# Minibinder design against a Burkholderia beta-ketoacyl synthase N-terminal domain-containing protein

Target sequence: MTRARSLDYATDHALDCIDARESSTANHAELPADIRGGAKQADPAVWPVLDTVWRLYSEHRARLDPHLEHVGMIHYGSAFPKRAARQVIDDVARSGRVSPLTFIHANAGAALSICCTRFGFRGPTLNLTMAAADAGRFADIAAARWLERGDARYLFVVAAEFDANEGVTAKTTLYARAACVAD

Starting binder sequence: MTDEEFLAYIDEQMDSGILRSELVVGPDGEMKEYDLDKLSIQEQLAIEEERLKAVENNENVLFIPVSRRER

The predicted pose of the binder on its target:
């Protein structure tokens, strides 16, 4: 049936998984000061994402650094900078003002933006603030398409969810286009 | 939104040399696109509040990539 075939796009265009990491707000690594830099005031939801991407980038620097213009990132799932967004809304309601720094960290794409800025990823990006069960298919479609077209040569795909304790768990996978694996 | 519609949207965004935008997909499947670089701060805050409510109510929200690349 037509719908069944369109749902199979990601399966028909296999992704080459290079490596993966998982982190959470309860157990993320102590990040080096230069990595933590501009993220000090970031929402707690950013830290597990930044941790997983930092670990994967550090492990795979040799293959990634020559291709940073084609390193992309997809972030999906329910987790977003909820506390920072609440703070912005409350600050505007209280005083009619919010600092630009606070506002920047409240954006749903903040974790993506911080990672791309920190590590120099200049490839395509996508943020899907949806439950992972619904968003995962769309993330897989976008990943497969970008790698097939060459819009990305490498792609970080982050699934980030709120857990039962209002913490965040992030699972990040690094993908490559099949022709680039030998690199 | 169907997989085919999403795929076409992703291709169009990449081909057009995207300005910053956000796509919001409501529970009824209706899509709205916002150019974040052209919104007032009040409009941006309203979108953030809608996103918070949507996620808290287990509704779908879609954020479309921002590209600064020249085309």
């Amino acid at each position: 049936m037509t719908r069944a075939r369109s749902l199979d796009y990601a399966t028909d265009h296999a992704l080459d998984c290079i490596d993966a990491r998982e982190s959470s707000t309860a157990n993320h690594a102590e990040l080096p000061a230069d990595i933590r830099g501009g993220a000090k005031q970031a929402d707690p939801a950013v830290w597990p994402v930044l941790d997983t991407v930092w670990r994967l980038y550090s492990e795979h620097r040799a293959r990634l650094d020559p291709h940073l213009e084609h390193v992309g990132m997809i972030h999906y799932g329910s987790a977003f900078p909820k506390r920072a967004a609440r703070q912005v809304i409350d600050d505007v309601a209280r005083s009619g003002r919010v600092s630009p720094l606070t506002f920047i960290h409240a954006n749903a794409g903040a974790a993506l933006s911080i990672c791309c800025t920190r590590f120099g990823f200049r490839g395509p990006t996508l943020n899907l603030t949806m439950a992972a069960a619904d968003a995962g298919r769309f993330a897989d479609i976008a990943a497969a398409r970008w790698l097939e077209r060459g819009d990305a040569r490498y792609l970080f795909v982050v699934a980030a969810e709120f857990d039962a304790n209002e913490g965040v768990t992030a699972k990040t996978t690094l993908y490559a286009r099949a022709a680039c694996v030998a690199d | 939104m169907t997989d085919e519609e999403f795929l076409a949207y992703i291709d169009e965004q990449m081909d057009s040399g995207i300005l910053r935008s956000e796509l919001v997909v409501g529970p009824d499947g209706e899509m709205k696109e916002y150019d974040l670089d052209k919104l007032s701060i009040q409009e941006q805050l309203a979108i953030e509040e809608e996103r918070l409510k949507a996620v808290e109510n287990n509704e779908n929200v879609l954020f479309i990539p921002v590209s600064r690349r020249e085309r």

All structures and binding effects described here are computed predictions, not measurements.

## 1. p.Met31Lys and p.Gln42Glu

This double mutant scores above the starting binder and becomes the parent sequence. Neither position, in the binder's second strand and second helix respectively, holds a steady target contact before or after. Elsewhere, binder Phe6 gains packing against target Leu128, Ile10 against target Arg145, and Ser21 forms a backbone hydrogen bond with target Asn127. The benefit may be indirect and cannot be assigned to either mutation.

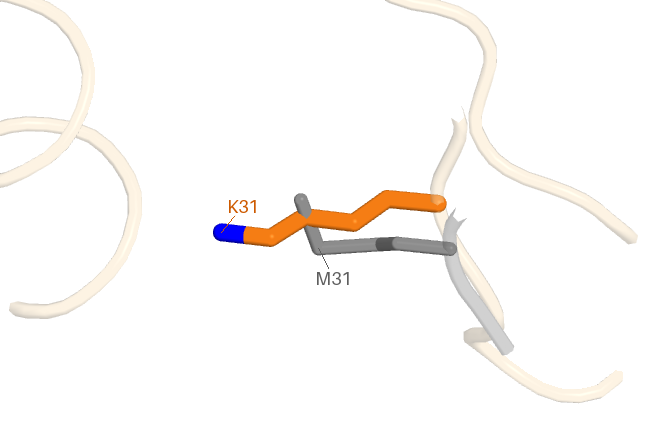
Close-up of p.Met31Lys, with no target residue near enough to draw; close-ups show old side chains in gray, new ones in orange and target residues in blue. The close-ups each come from a single predicted structure, whose polar contacts are dashed; some don't hold up in repeat predictions, and the text doesn't count them.

## 2. p.Leu45Phe and p.Glu49Ile

These second-helix mutations are predicted to be tolerated, without displacing the parent sequence. Binder Leu45 lies against target Val88, Ile89 and Val92, whereas phenylalanine meets Val98 and Phe103. Binder Ile49 gives up the glutamate's contact with target Ile89 and only grazes the patch. One set of hydrophobic contacts seems to substitute for another.

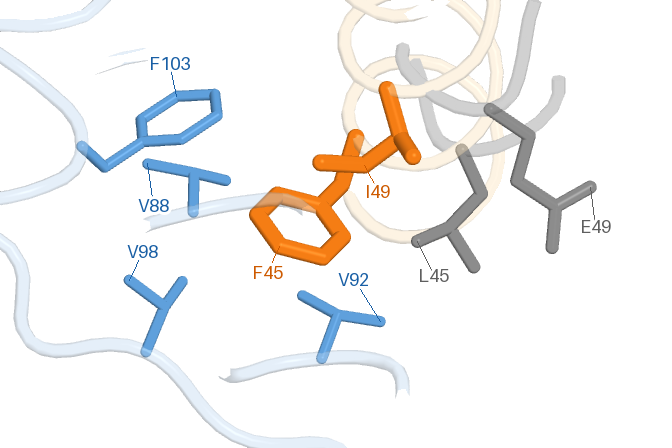
p.Leu45Phe and p.Glu49Ile with target Val88, Val92, Val98 and Phe103, the old binder overlaid on the new pose.

## 3. p.Arg51Leu

The calculation disfavors this mutation, and it is dropped. Arg51, in the binder's second helix, rests against target Phe80 and Ala108 and hydrogen-bonds to Thr129. Leucine touches Phe80 and Thr129 but loses Ala108 and the hydrogen bond, suggesting that arginine's reach and polar tip matter. Binder Leu23 also loses its backbone bond to target Asn127.

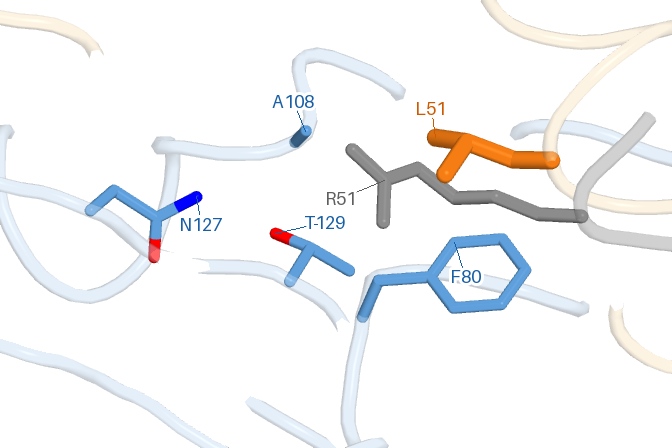
p.Arg51Leu with target Phe80, Ala108, Asn127 and Thr129.

## 4. p.Gln44Asp

This mutant ranks level with the parent sequence, which stays. Glutamine and aspartate both lie against target Phe103 from the binder's second helix, so this contact apparently accepts a shorter, charged side chain.

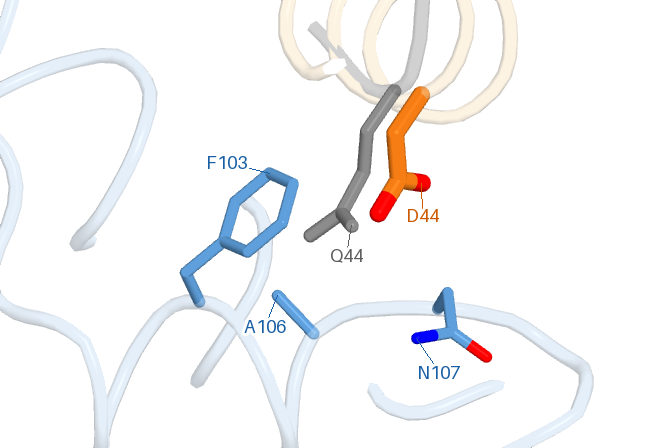
p.Gln44Asp with target Phe103, Ala106 and Asn107.

## 5. p.Pro65Lys

The mutant scores far above the parent sequence and replaces it. Pro65, in the binder's third strand, has no steady target contact in the parent. Lysine hydrogen-bonds to target Asn107 and pairs its backbone with Asn127. Proline lacks a backbone NH, so replacing it plausibly lets the strand pair more fully with the target's.

The pose also shifts. Among other changes, binder Ile10 trades target Ala142 and Arg145 for Leu126, and binder Ile41 gains target Val98, so the benefit may not be purely local.

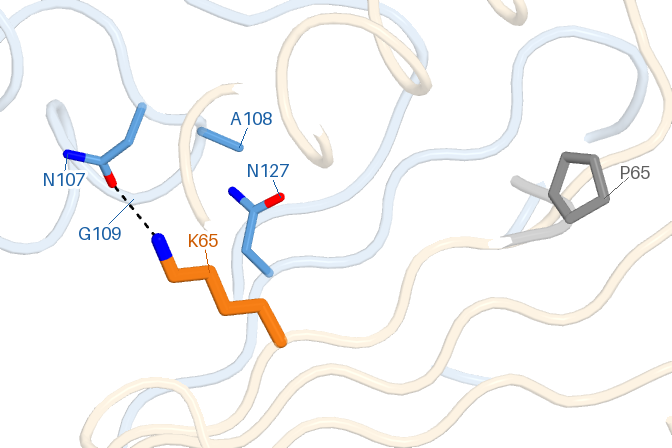
p.Pro65Lys with target Asn107, Ala108, Gly109 and Asn127, the old binder overlaid on the new pose.

## 6. p.Glu49Ala and p.Ile64Val

The calculation finds little difference, and the Lys65 parent sequence is retained. Binder Ala49 still touches target Ile89 from the second helix, and Val64 still touches target Leu128 from the third strand. Both contacts survive with smaller side chains.

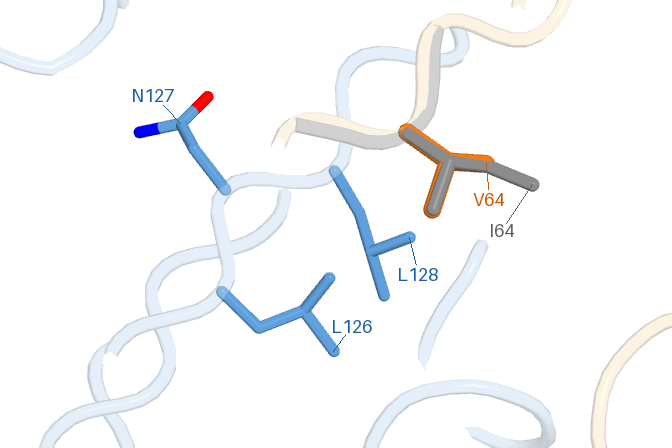
p.Ile64Val with target Leu126, Asn127 and Leu128.

## 7. p.Phe63Val

This mutation is predicted to be highly damaging and is discarded. Phe63, in the binder's third strand, both packs against target Thr129 and shares a backbone hydrogen bond with it. Valine keeps only the bond. Binder Ile41, Glu42 and Glu48 also lose contacts with target Pro100, Val98 and Phe103 respectively, so the large ring may help seat the second helix.

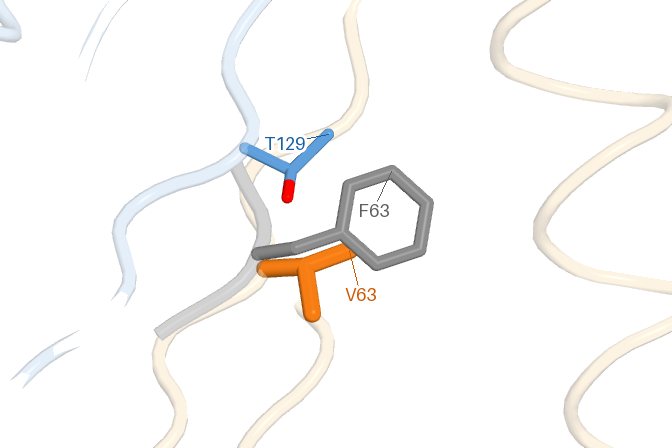
p.Phe63Val with target Thr129.

## 8. p.Arg51Leu and p.Arg68Tyr

Together these rank far lower than the parent sequence, and neither is kept. Binder Leu51 again loses target Ala108 and the hydrogen bond to Thr129. In a binder loop, Arg68 only brushes target Pro124, and tyrosine finds no steady partner. Binder Val55, Asn58 and Phe63 also lose packing. Leu51 is already disfavored alone in an earlier parent, but the share due to Tyr68 is unknown.

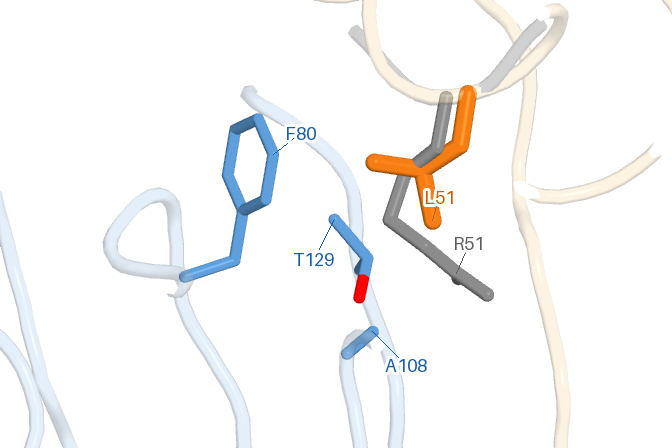
p.Arg51Leu with target Phe80, Ala108 and Thr129.

## 9. p.Leu7Tyr and p.Gln44Lys

The pair is tolerated in the prediction, leaving the parent sequence in place. In the binder's first helix, tyrosine keeps target Ile141 and Arg145, adds a hydrogen bond to the latter, and exchanges target Tyr9 for the target's own Leu7. Binder Lys44 still meets target Phe103, a contact that now appears to accept either charge.

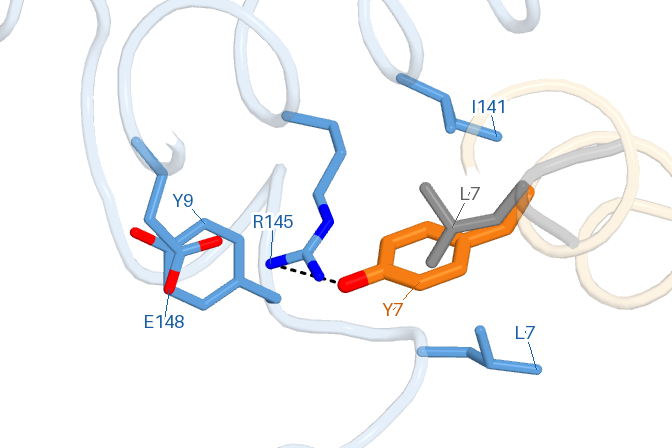
Binder p.Leu7Tyr with target Leu7, Tyr9, Ile141, Arg145 and Glu148.

## 10. p.Asp11Gln

The mutant scores about the same as the parent sequence and is not adopted. Asp11, in the binder's first helix, forms salt bridges with target Arg145 and Arg149. Neutral glutamine packs against and hydrogen-bonds to Arg149 alone, which may compensate for the lost charge pairing.

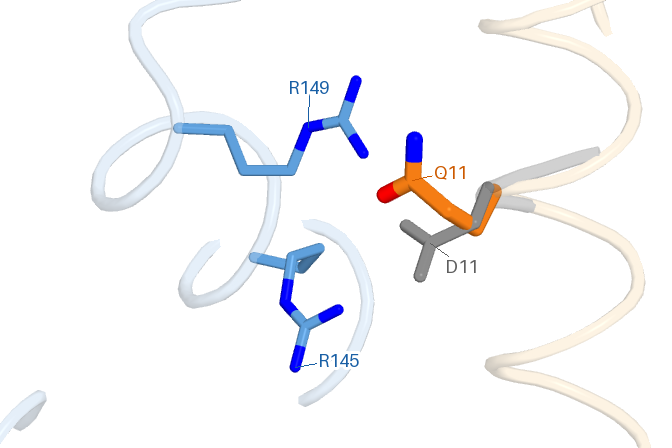
p.Asp11Gln with target Arg145 and Arg149.

## 11. p.Thr2Trp

This mutation is neutral by the score, so the parent sequence stands. At the binder's N-terminus, threonine and tryptophan alike only skim target Phe138, and the added bulk finds no steady packing.

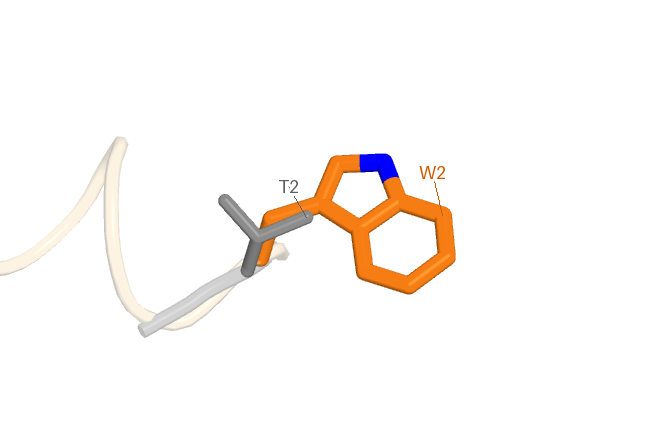
p.Thr2Trp, with no target residue near enough to draw.

## 12. p.Phe6Met and p.Arg69Leu

The double mutant ranks alongside the parent sequence and is not carried forward. Phe6, in the binder's first helix, contacts target Leu128, Phe138, Ile141 and Ala142, while methionine retains only Phe138. In the binder's tail, Leu69 still touches target Arg122 but removes a close pairing of positive charges. That relief, or new packing by binder Met1 and Ile10, may offset the loss.

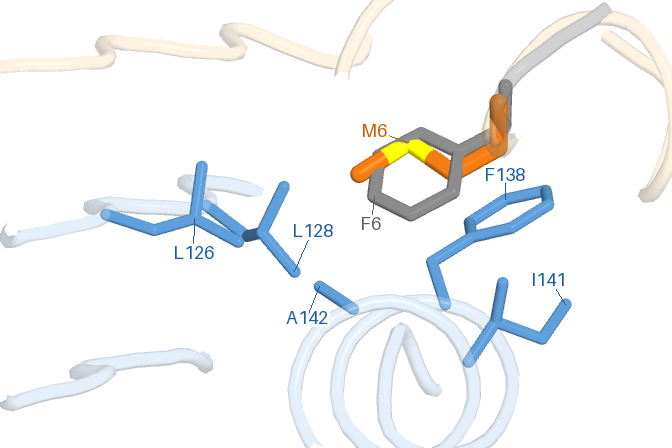
p.Phe6Met with target Leu126, Leu128, Phe138, Ile141 and Ala142.

## 13. p.Ser67Met

The calculation treats this mutation as neutral, and the parent sequence remains. Position 67, in the binder's third strand, bonds to target Thr125 through its backbone, which methionine does just as serine does.

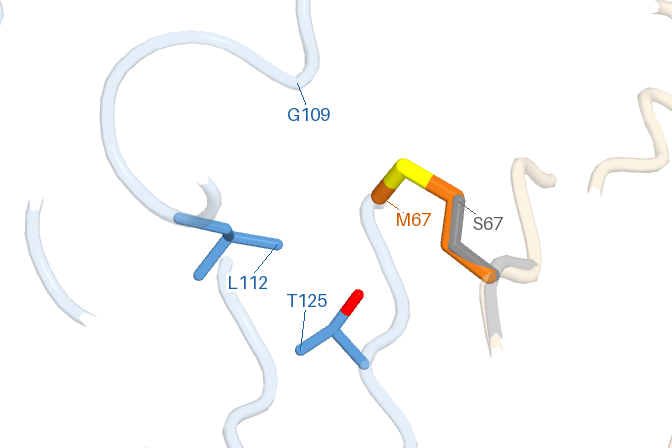
p.Ser67Met with target Gly109, Leu112 and Thr125.

## 14. p.Ile10Tyr and p.Arg51Asn

This mutant is greatly inferior by the score and is set aside. Binder Ile10 lies against target Leu126 and Trp146. Tyrosine trades Leu126 for Arg145 and adds hydrogen bonds to Trp146 and Asp151. Binder Asn51, although polar, loses target Ala108 and the Thr129 hydrogen bond just as leucine does. That fits a need for length at position 51, but the two mutations' effects cannot be separated.

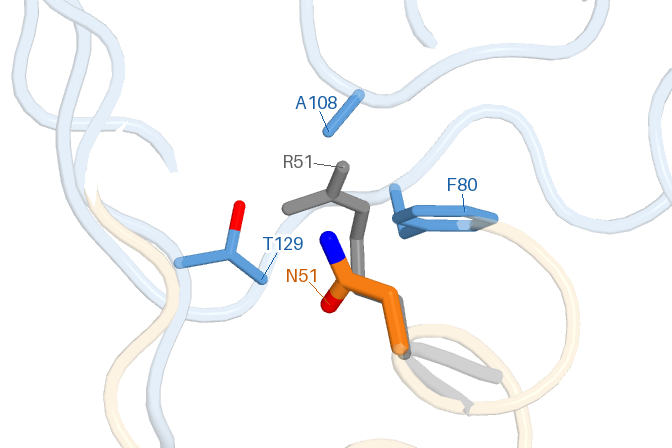
p.Arg51Asn with target Phe80, Ala108 and Thr129.

## 15. p.Glu49Asp and p.Val55Glu

These second-helix mutations are predicted to be tolerated, and the parent sequence is unchanged. Binder Asp49 keeps target Ile89. Binder Val55 touches target Phe80, Ala131 and Phe162; glutamate keeps only Phe80 of these but forms a salt bridge with Lys82. The charge pair may balance the lost hydrophobic packing.

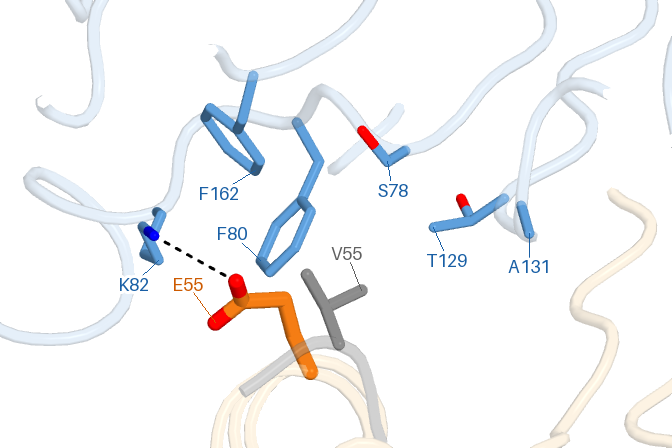
p.Val55Glu with target Phe80, Lys82, Ala131 and Phe162.

## 16. p.Asn57Glu and p.Asn58Gly

The mutant scores on a par with the parent sequence, which is kept. Position 57, ending the binder's second helix, has no steady contact either way. In the following loop, glycine gives up asparagine's packing against target Ala132 and only grazes Ala131, suggesting that this edge contributes little.

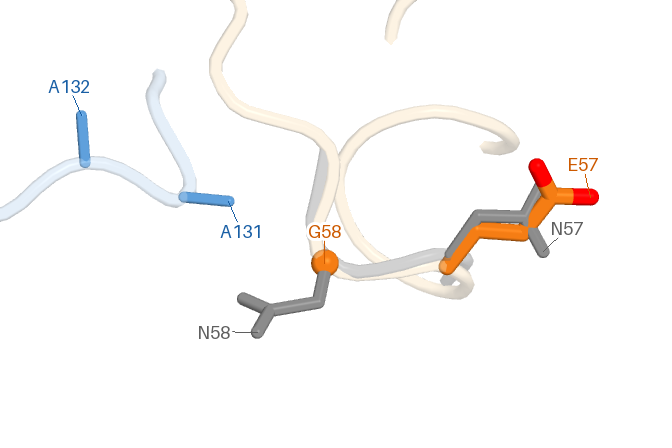
p.Asn57Glu and p.Asn58Gly with target Ala131 and Ala132.

## Final design and target preferences

The best design carries p.Met31Lys, p.Gln42Glu and p.Pro65Lys. It ranks far higher than the starting binder, and its interface is predicted with confidence.

Final binder sequence: MTDEEFLAYIDEQMDSGILRSELVVGPDGEKKEYDLDKLSIEEQLAIEEERLKAVENNENVLFIKVSRRER

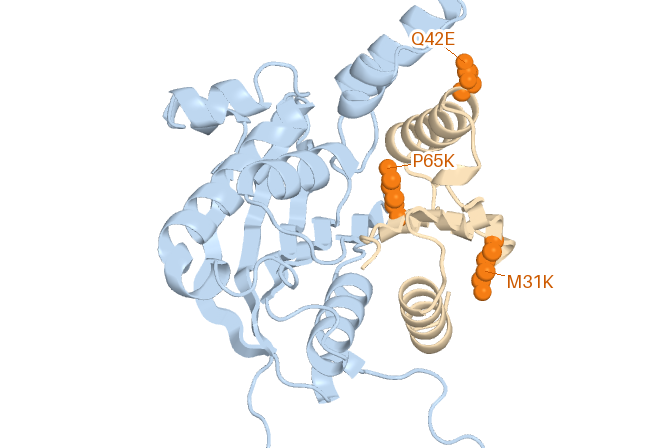
The final complex, with the target pale blue, the binder pale orange and side chains that differ from the start as orange spheres.

The predictions favor a binder strand whose backbone pairs with target Thr125, Asn127 and Thr129 through positions 67, 65 and 63. Lysine is preferred to proline at 65, and the large ring of phenylalanine to valine at 63. In the second helix, they favor a long hydrogen-bond donor at 51, since every mutant that replaces the arginine ranks lower.

Binder Ile41, Leu45, Leu52 and Val55 cover the target's hydrophobic surface around Phe80, Ile89 and Phe103. The first helix sets Phe6, Leu7, Ile10 and Met14 against the region around target Phe138, Ile141 and Trp146. Acidic binder residues 3, 11, 15 and 56 meet target arginines, though the charge at 11 appears dispensable. Binder positions 44 and 49 accept varied side chains, and extra bulk at 2 or 67 brings no predicted gain. The changes to avoid, by these predictions, are proline at 65, a small side chain at 63 and a shorter one at 51.